Researcher: The target is an ArsR family transcriptional regulator from Haloarcula.

Target sequence: MSDQKQVRPQRLSAQLDAVRHADRRQILFALRDTERWQPSASDFDGDRSLVGEPAIPAALYHRHFPKLAEMGLIEWDRETHCVTRGPEYQRLRPLLACLSEYHHE

Starting minibinder: SKAELIKTLKDIPQFKEVAEEMQQILEGLDEGKPDEDAKKKLEKKIKELVPEIYDPLKLILQNMFIAYYKNQ

Predicted structure:
């Protein structure tokens, strides 16, 4: 029981950190319904459209994908940028349900 | 579920006090006794003690009250 409690509390703390950023939440929610996900420039129509072409934010590759992959929440193919669920993703589903149930956006 | 989340938070020493207060608020909501002052005090405590997870905990806490008011 104590080993299970320590693993679960440390896992939850990491999970809360993972979902702290809205972009990471959006990626993790998308993976509930899709086995494979790839970033699309149309998903990120922010200020990058100023140069005439939509662009995928660099933070996705430099910060969010590495962070989520290190945590085991995604698998990230750096050549294709294809993202799939990692081995820790299923354990995240209860937290995502808590956020999704009360997140009306 | 929210109750299961709070149980797991209580097993993390840094979060135990916060989790106990979240539990008290959830129990009050289940009894029809929302405590907005306790909610605001807890939000401040989370921001002070564990700012790195403030946003998700604040969202969960706010969503507990939103769900309560929608069920009225």

Modeller: All structures and binding outcomes here are computed predictions, not measurements.

Researcher: Is the binder variant E52K an improvement over the starting design?

Modeller: Yes, a large predicted improvement, and it becomes the best design so far. The start has no reliable placement on the target, whereas the variant has one, with loop residue K52 grazing target R20. That slight contact between two positive residues doesn't explain the gain.

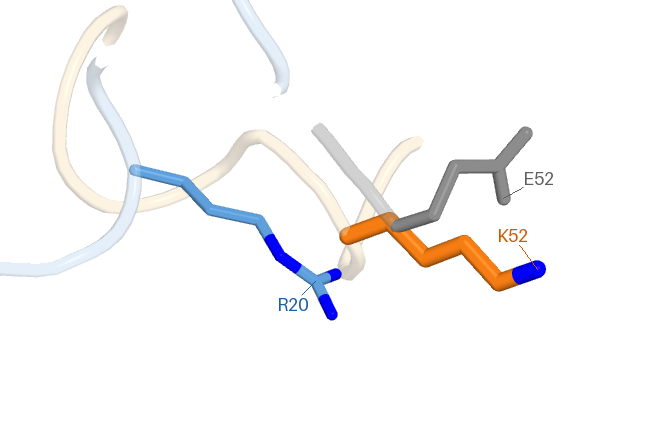
E52K is shown beside target R20, with the old side chain gray, the new one orange and target residues blue. Dashes in these pictures mark polar contacts in a single prediction; the text goes by what most predictions agree on, which may be fewer bonds.

Researcher: Would N63L leave it binding any differently?

Modeller: Yes, far more weakly in the prediction, so N63 stays. From binder helix 4, it hydrogen-bonds to the backbone of target C98 and L99. Leucine is similar in size but lacks the polar amide, which is probably why the variant has no convincing pose.

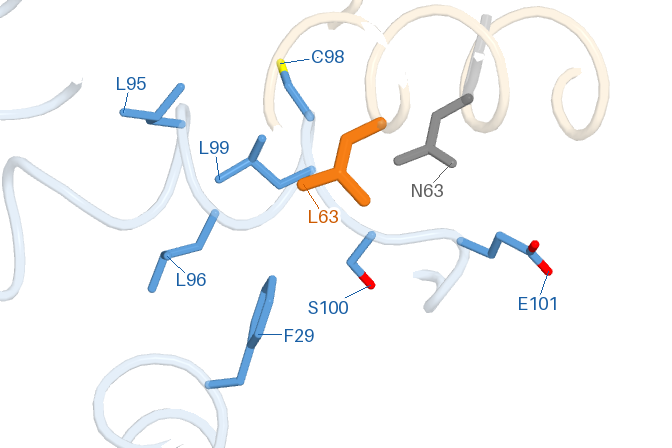
N63L is laid onto the earlier design's pose, near target C98, L99, S100 and E101.

Researcher: How does D11E change binding?

Modeller: It boosts predicted binding and is carried forward. D11, in binder helix 1, rests against target P9. Glutamate keeps that contact and adds a salt bridge to target R8, presumably because its extra methylene lets the charge reach. Binder T8 also gains a hydrogen bond to R8.

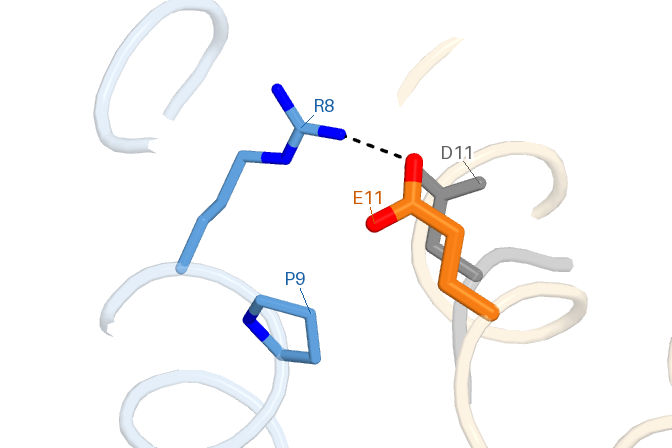
D11E is shown with target R8 and P9.

Researcher: Does F15S improve on the best design so far?

Modeller: No, it's predicted to be a large step backward. F15, in binder helix 2, only brushes target S13 and L16, and serine makes no lasting contact. The binder shifts: its I12 meets target L12, but its K2 leaves target C98, and its T8 loses both packing and hydrogen bonding with target R8. The ring may help hold the binding face in shape.

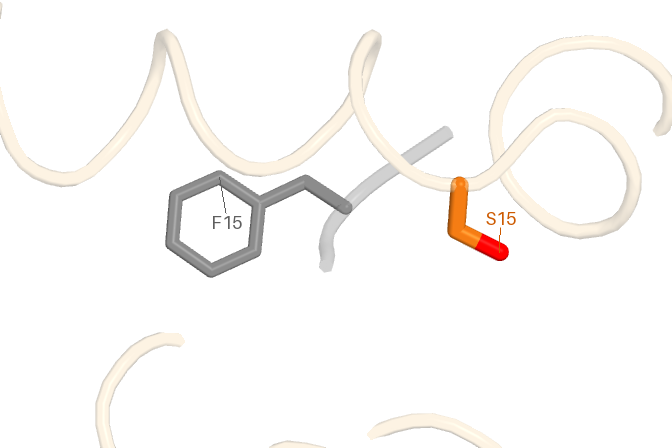
F15S is shown with the old binder laid onto the new pose and no target residue near enough to draw.

Researcher: Would T8I make any difference to binding?

Modeller: Yes, modelled binding is far weaker. T8, in binder helix 1, lies against target R8 and L12 and hydrogen-bonds to R8. With isoleucine, the binder can't be placed reliably. Losing the hydroxyl, adding bulk or both could be responsible.

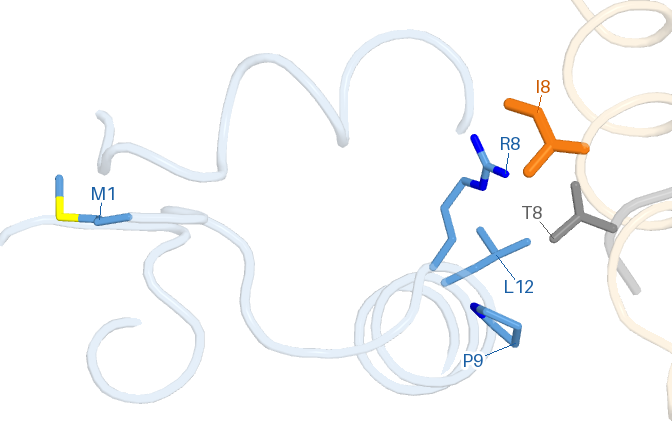
T8I is shown with target M1, R8, P9 and L12.

Researcher: What does F15I do to binding?

Modeller: It sharply erodes predicted binding. The light contacts with target S13 and L16 give way to an uncertain pose. Since serine and isoleucine both fare badly, hydrophobicity alone seems insufficient, and the ring's size or shape probably matters.

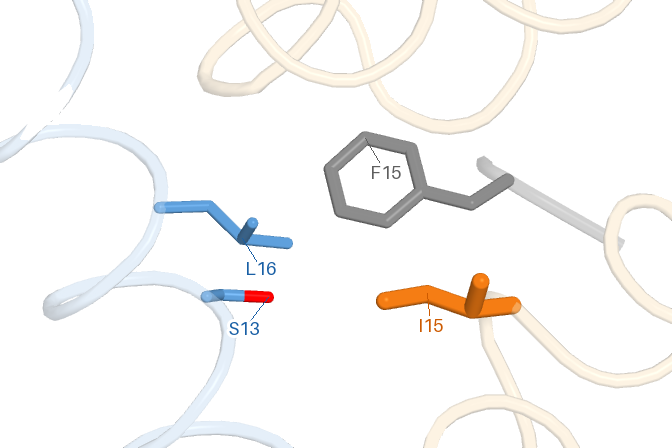
F15I is shown with target S13 and L16.

Researcher: Is L5I an improvement?

Modeller: No, it's predicted to be on par, so L5 stays. Either side chain reaches from binder helix 1 to target L12, L95 and C98. This nonpolar patch apparently accepts both branching patterns.

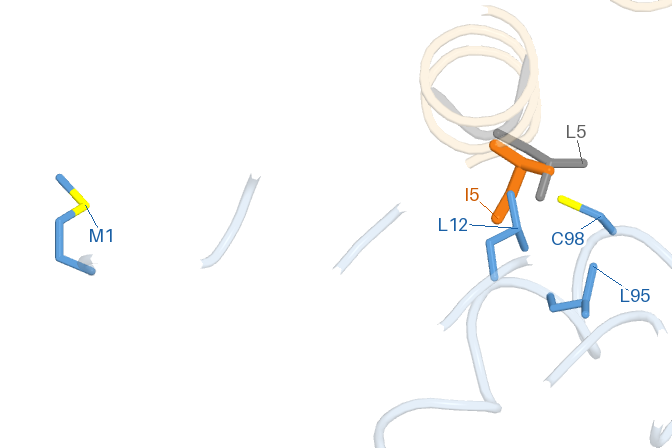
L5I is shown with target M1, L12, L95 and C98.

Researcher: With E11 now in the binder, would N63L alter binding?

Modeller: Yes, it's again expected to bind far more weakly. Binder N63 here touches target E101 as well as bonding to the backbone of C98 and L99, and leucine leaves no dependable pose. The salt bridge from binder E11 apparently can't make up for those hydrogen bonds.

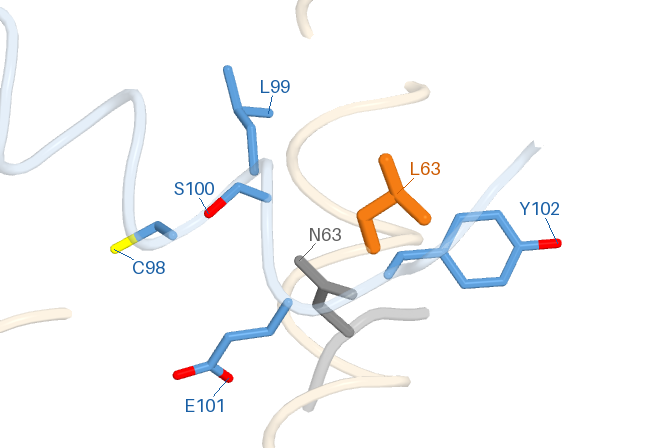
N63L is overlaid on the earlier design's pose, beside target C98 through Y102.

Researcher: How does L57V affect binding?

Modeller: It erodes computed binding severely. L57, in binder helix 4, just reaches target L16, while the shorter valine has no persistent contact. The pose moves, separating binder T8 from target R8 and binder P56 from target R20. Like F15, this leucine may support the interface from behind.

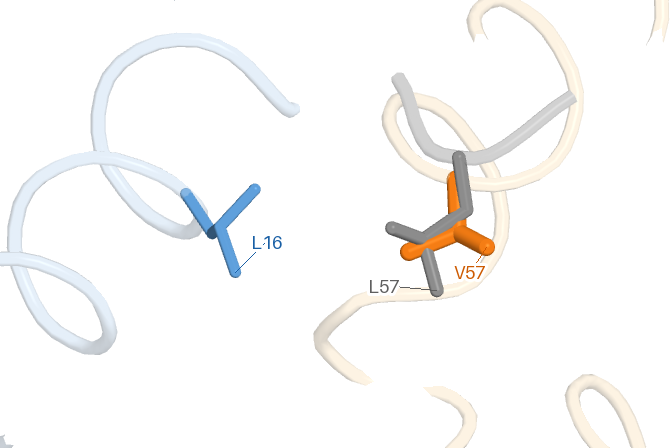
L57V is shown with target L16.

Researcher: Is I60F better than the best design so far?

Modeller: No, the prediction is far worse. I60, in binder helix 4, sits against target C98 and L99, and with phenylalanine no trustworthy pose emerges. The ring may be too bulky beside the stretch of target backbone that binder N63 bonds to.

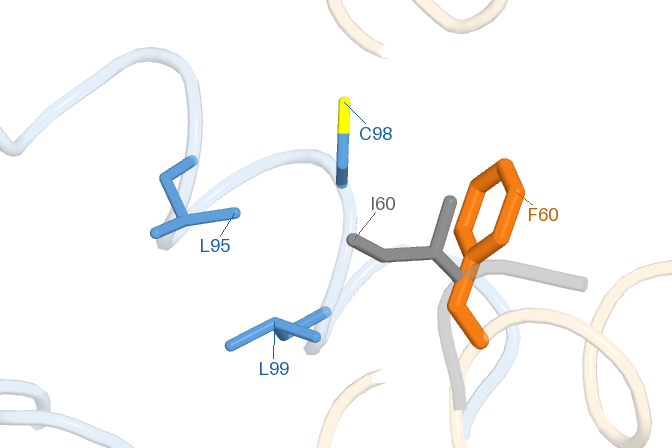
I60F is shown with target L95, C98 and L99.

Researcher: Would the K2T variant bind any differently?

Modeller: No, essentially no differently as modelled, and K2 stays. This lysine in binder helix 1 leans on target C98, which threonine only skims. That contact seems to contribute little.

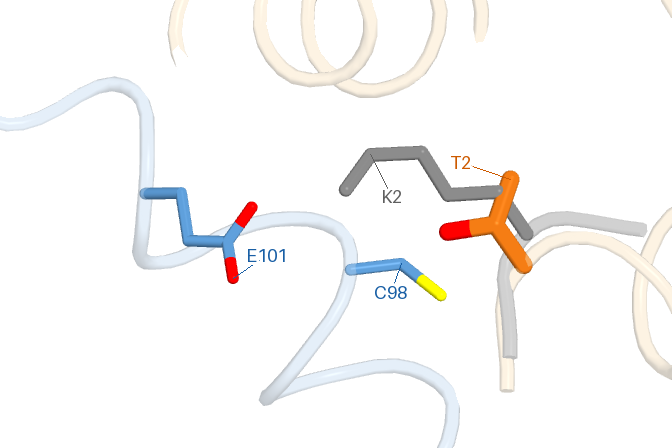
K2T is shown with target C98 and E101.

Researcher: Briefly, how does I53F change binding?

Modeller: It boosts predicted binding, giving a new best design so far. In the binder's loop, I53 contacts only target L16, whereas phenylalanine spreads across L16, D17 and R20. Its broad ring plausibly covers more of that helix surface. Binder I12 and F15 also gain packing against target L12 and L16, respectively. The improvement comes despite binder T8 losing its hydrogen bond to target R8 and binder P56 leaving target L16.

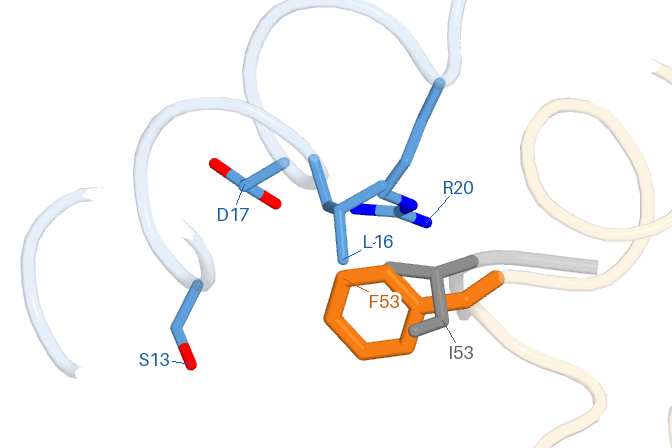
I53F is shown with target S13, L16, D17 and R20.

Researcher: Is I12N an improvement on that?

Modeller: No, it's a predicted step backward. Binder loop residue I12 nestles against target P9 and L12, and asparagine keeps only P9. A polar amide is probably a poor partner for that leucine, and new contacts from binder P56 and L57 to target L16 don't compensate.

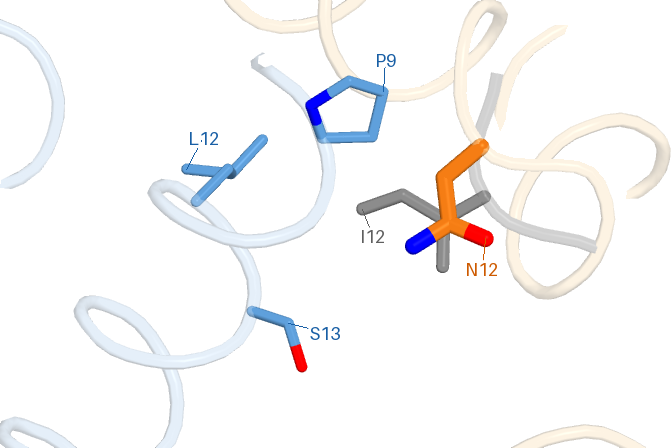
I12N is shown with target P9, L12 and S13.

Researcher: Would K70M strengthen or weaken binding?

Modeller: Expected binding is essentially the same, so the mutation isn't kept. Neither lysine nor methionine at this spot in binder helix 4 holds a steady contact with the target, which may be why removing the charge matters so little.

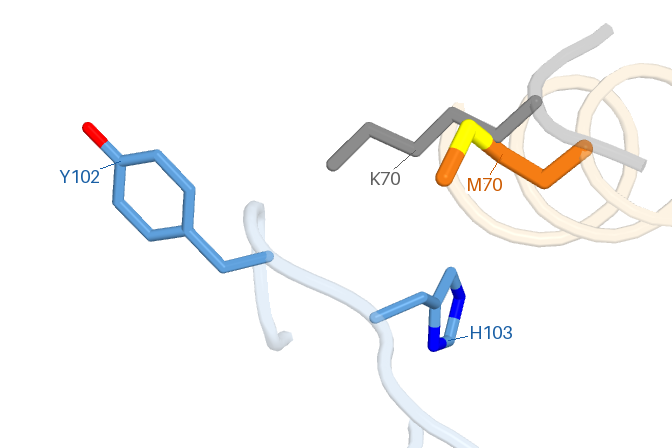
K70M is shown with target Y102 and H103.

Researcher: What is the effect of K2F?

Modeller: It leaves predicted binding as is, and K2 remains. Binder K2 now touches target C98 and forms a salt bridge with E101. Phenylalanine keeps only the C98 contact, while binder K70 picks up target Y102. Together with K2T, this suggests a tolerant position where charge is dispensable.

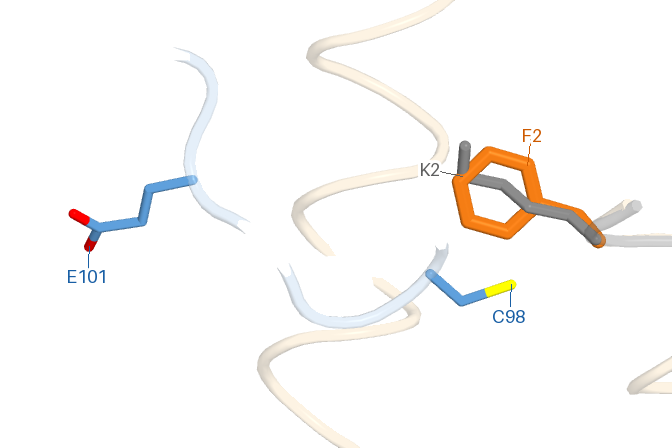
K2F is shown with target C98 and E101.

Researcher: Does L9Y improve binding?

Modeller: No, it's a large step backward in the prediction. L9, in binder helix 1, fits against target L12, and the tyrosine variant has no well-defined placement. A larger ring with a polar tip may not fit that nonpolar contact.

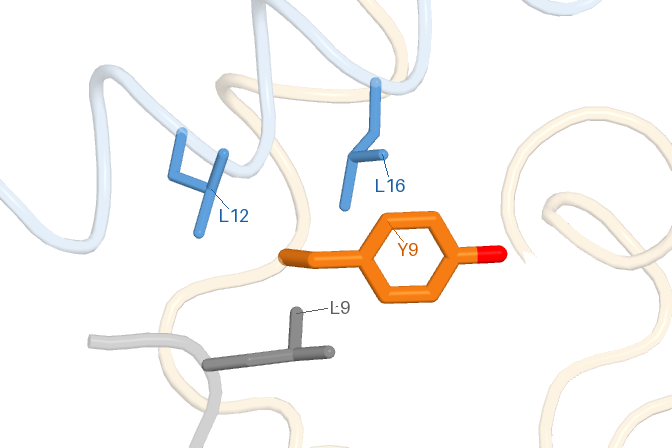
L9Y is laid onto the earlier design's pose, with target L12 and L16.

Researcher: Which design is best overall?

Modeller: The one carrying E52K, D11E and I53F. It's predicted to bind far better than the start, with a confidently modelled interface.

Its sequence is: SKAELIKTLKEIPQFKEVAEEMQQILEGLDEGKPDEDAKKKLEKKIKELVPKFYDPLKLILQNMFIAYYKNQ

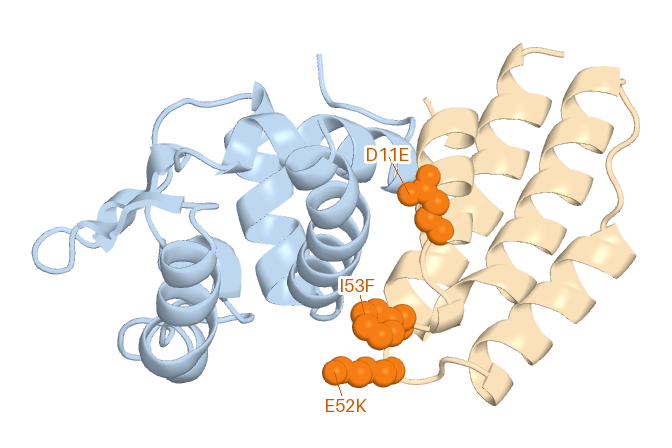
The final complex shows the target in pale blue and the binder in pale orange, with the side chains changed by D11E, E52K and I53F as orange spheres.

Researcher: What does this target want from a binder?

Modeller: The predictions favor nonpolar side chains of fitting size on the target's helices: leucine or isoleucine at binder position 5 against target L12, L95 and C98, binder L9 and I12 against target L12, and binder I60 against target C98 and L99. An aromatic ring is favored at position 53, across target L16, D17 and R20.

Among the binder's polar residues, they favor T8 and also N63, which in the final design hydrogen-bonds to the backbone of target A97, C98 and E101. They prefer glutamate to aspartate at 11, although its salt bridge is absent from the final complex. At 52 they prefer lysine to glutamate. That lysine ends up against target R20 with a backbone hydrogen bond, despite their like charges.

Binder positions 2 and 70 look tolerant. The predictions argue against bulky rings at 9 and 60, nonpolar replacements at 8 and 63, a polar side chain at 12, and smaller residues in place of F15 or L57, however modest their direct contact with the target.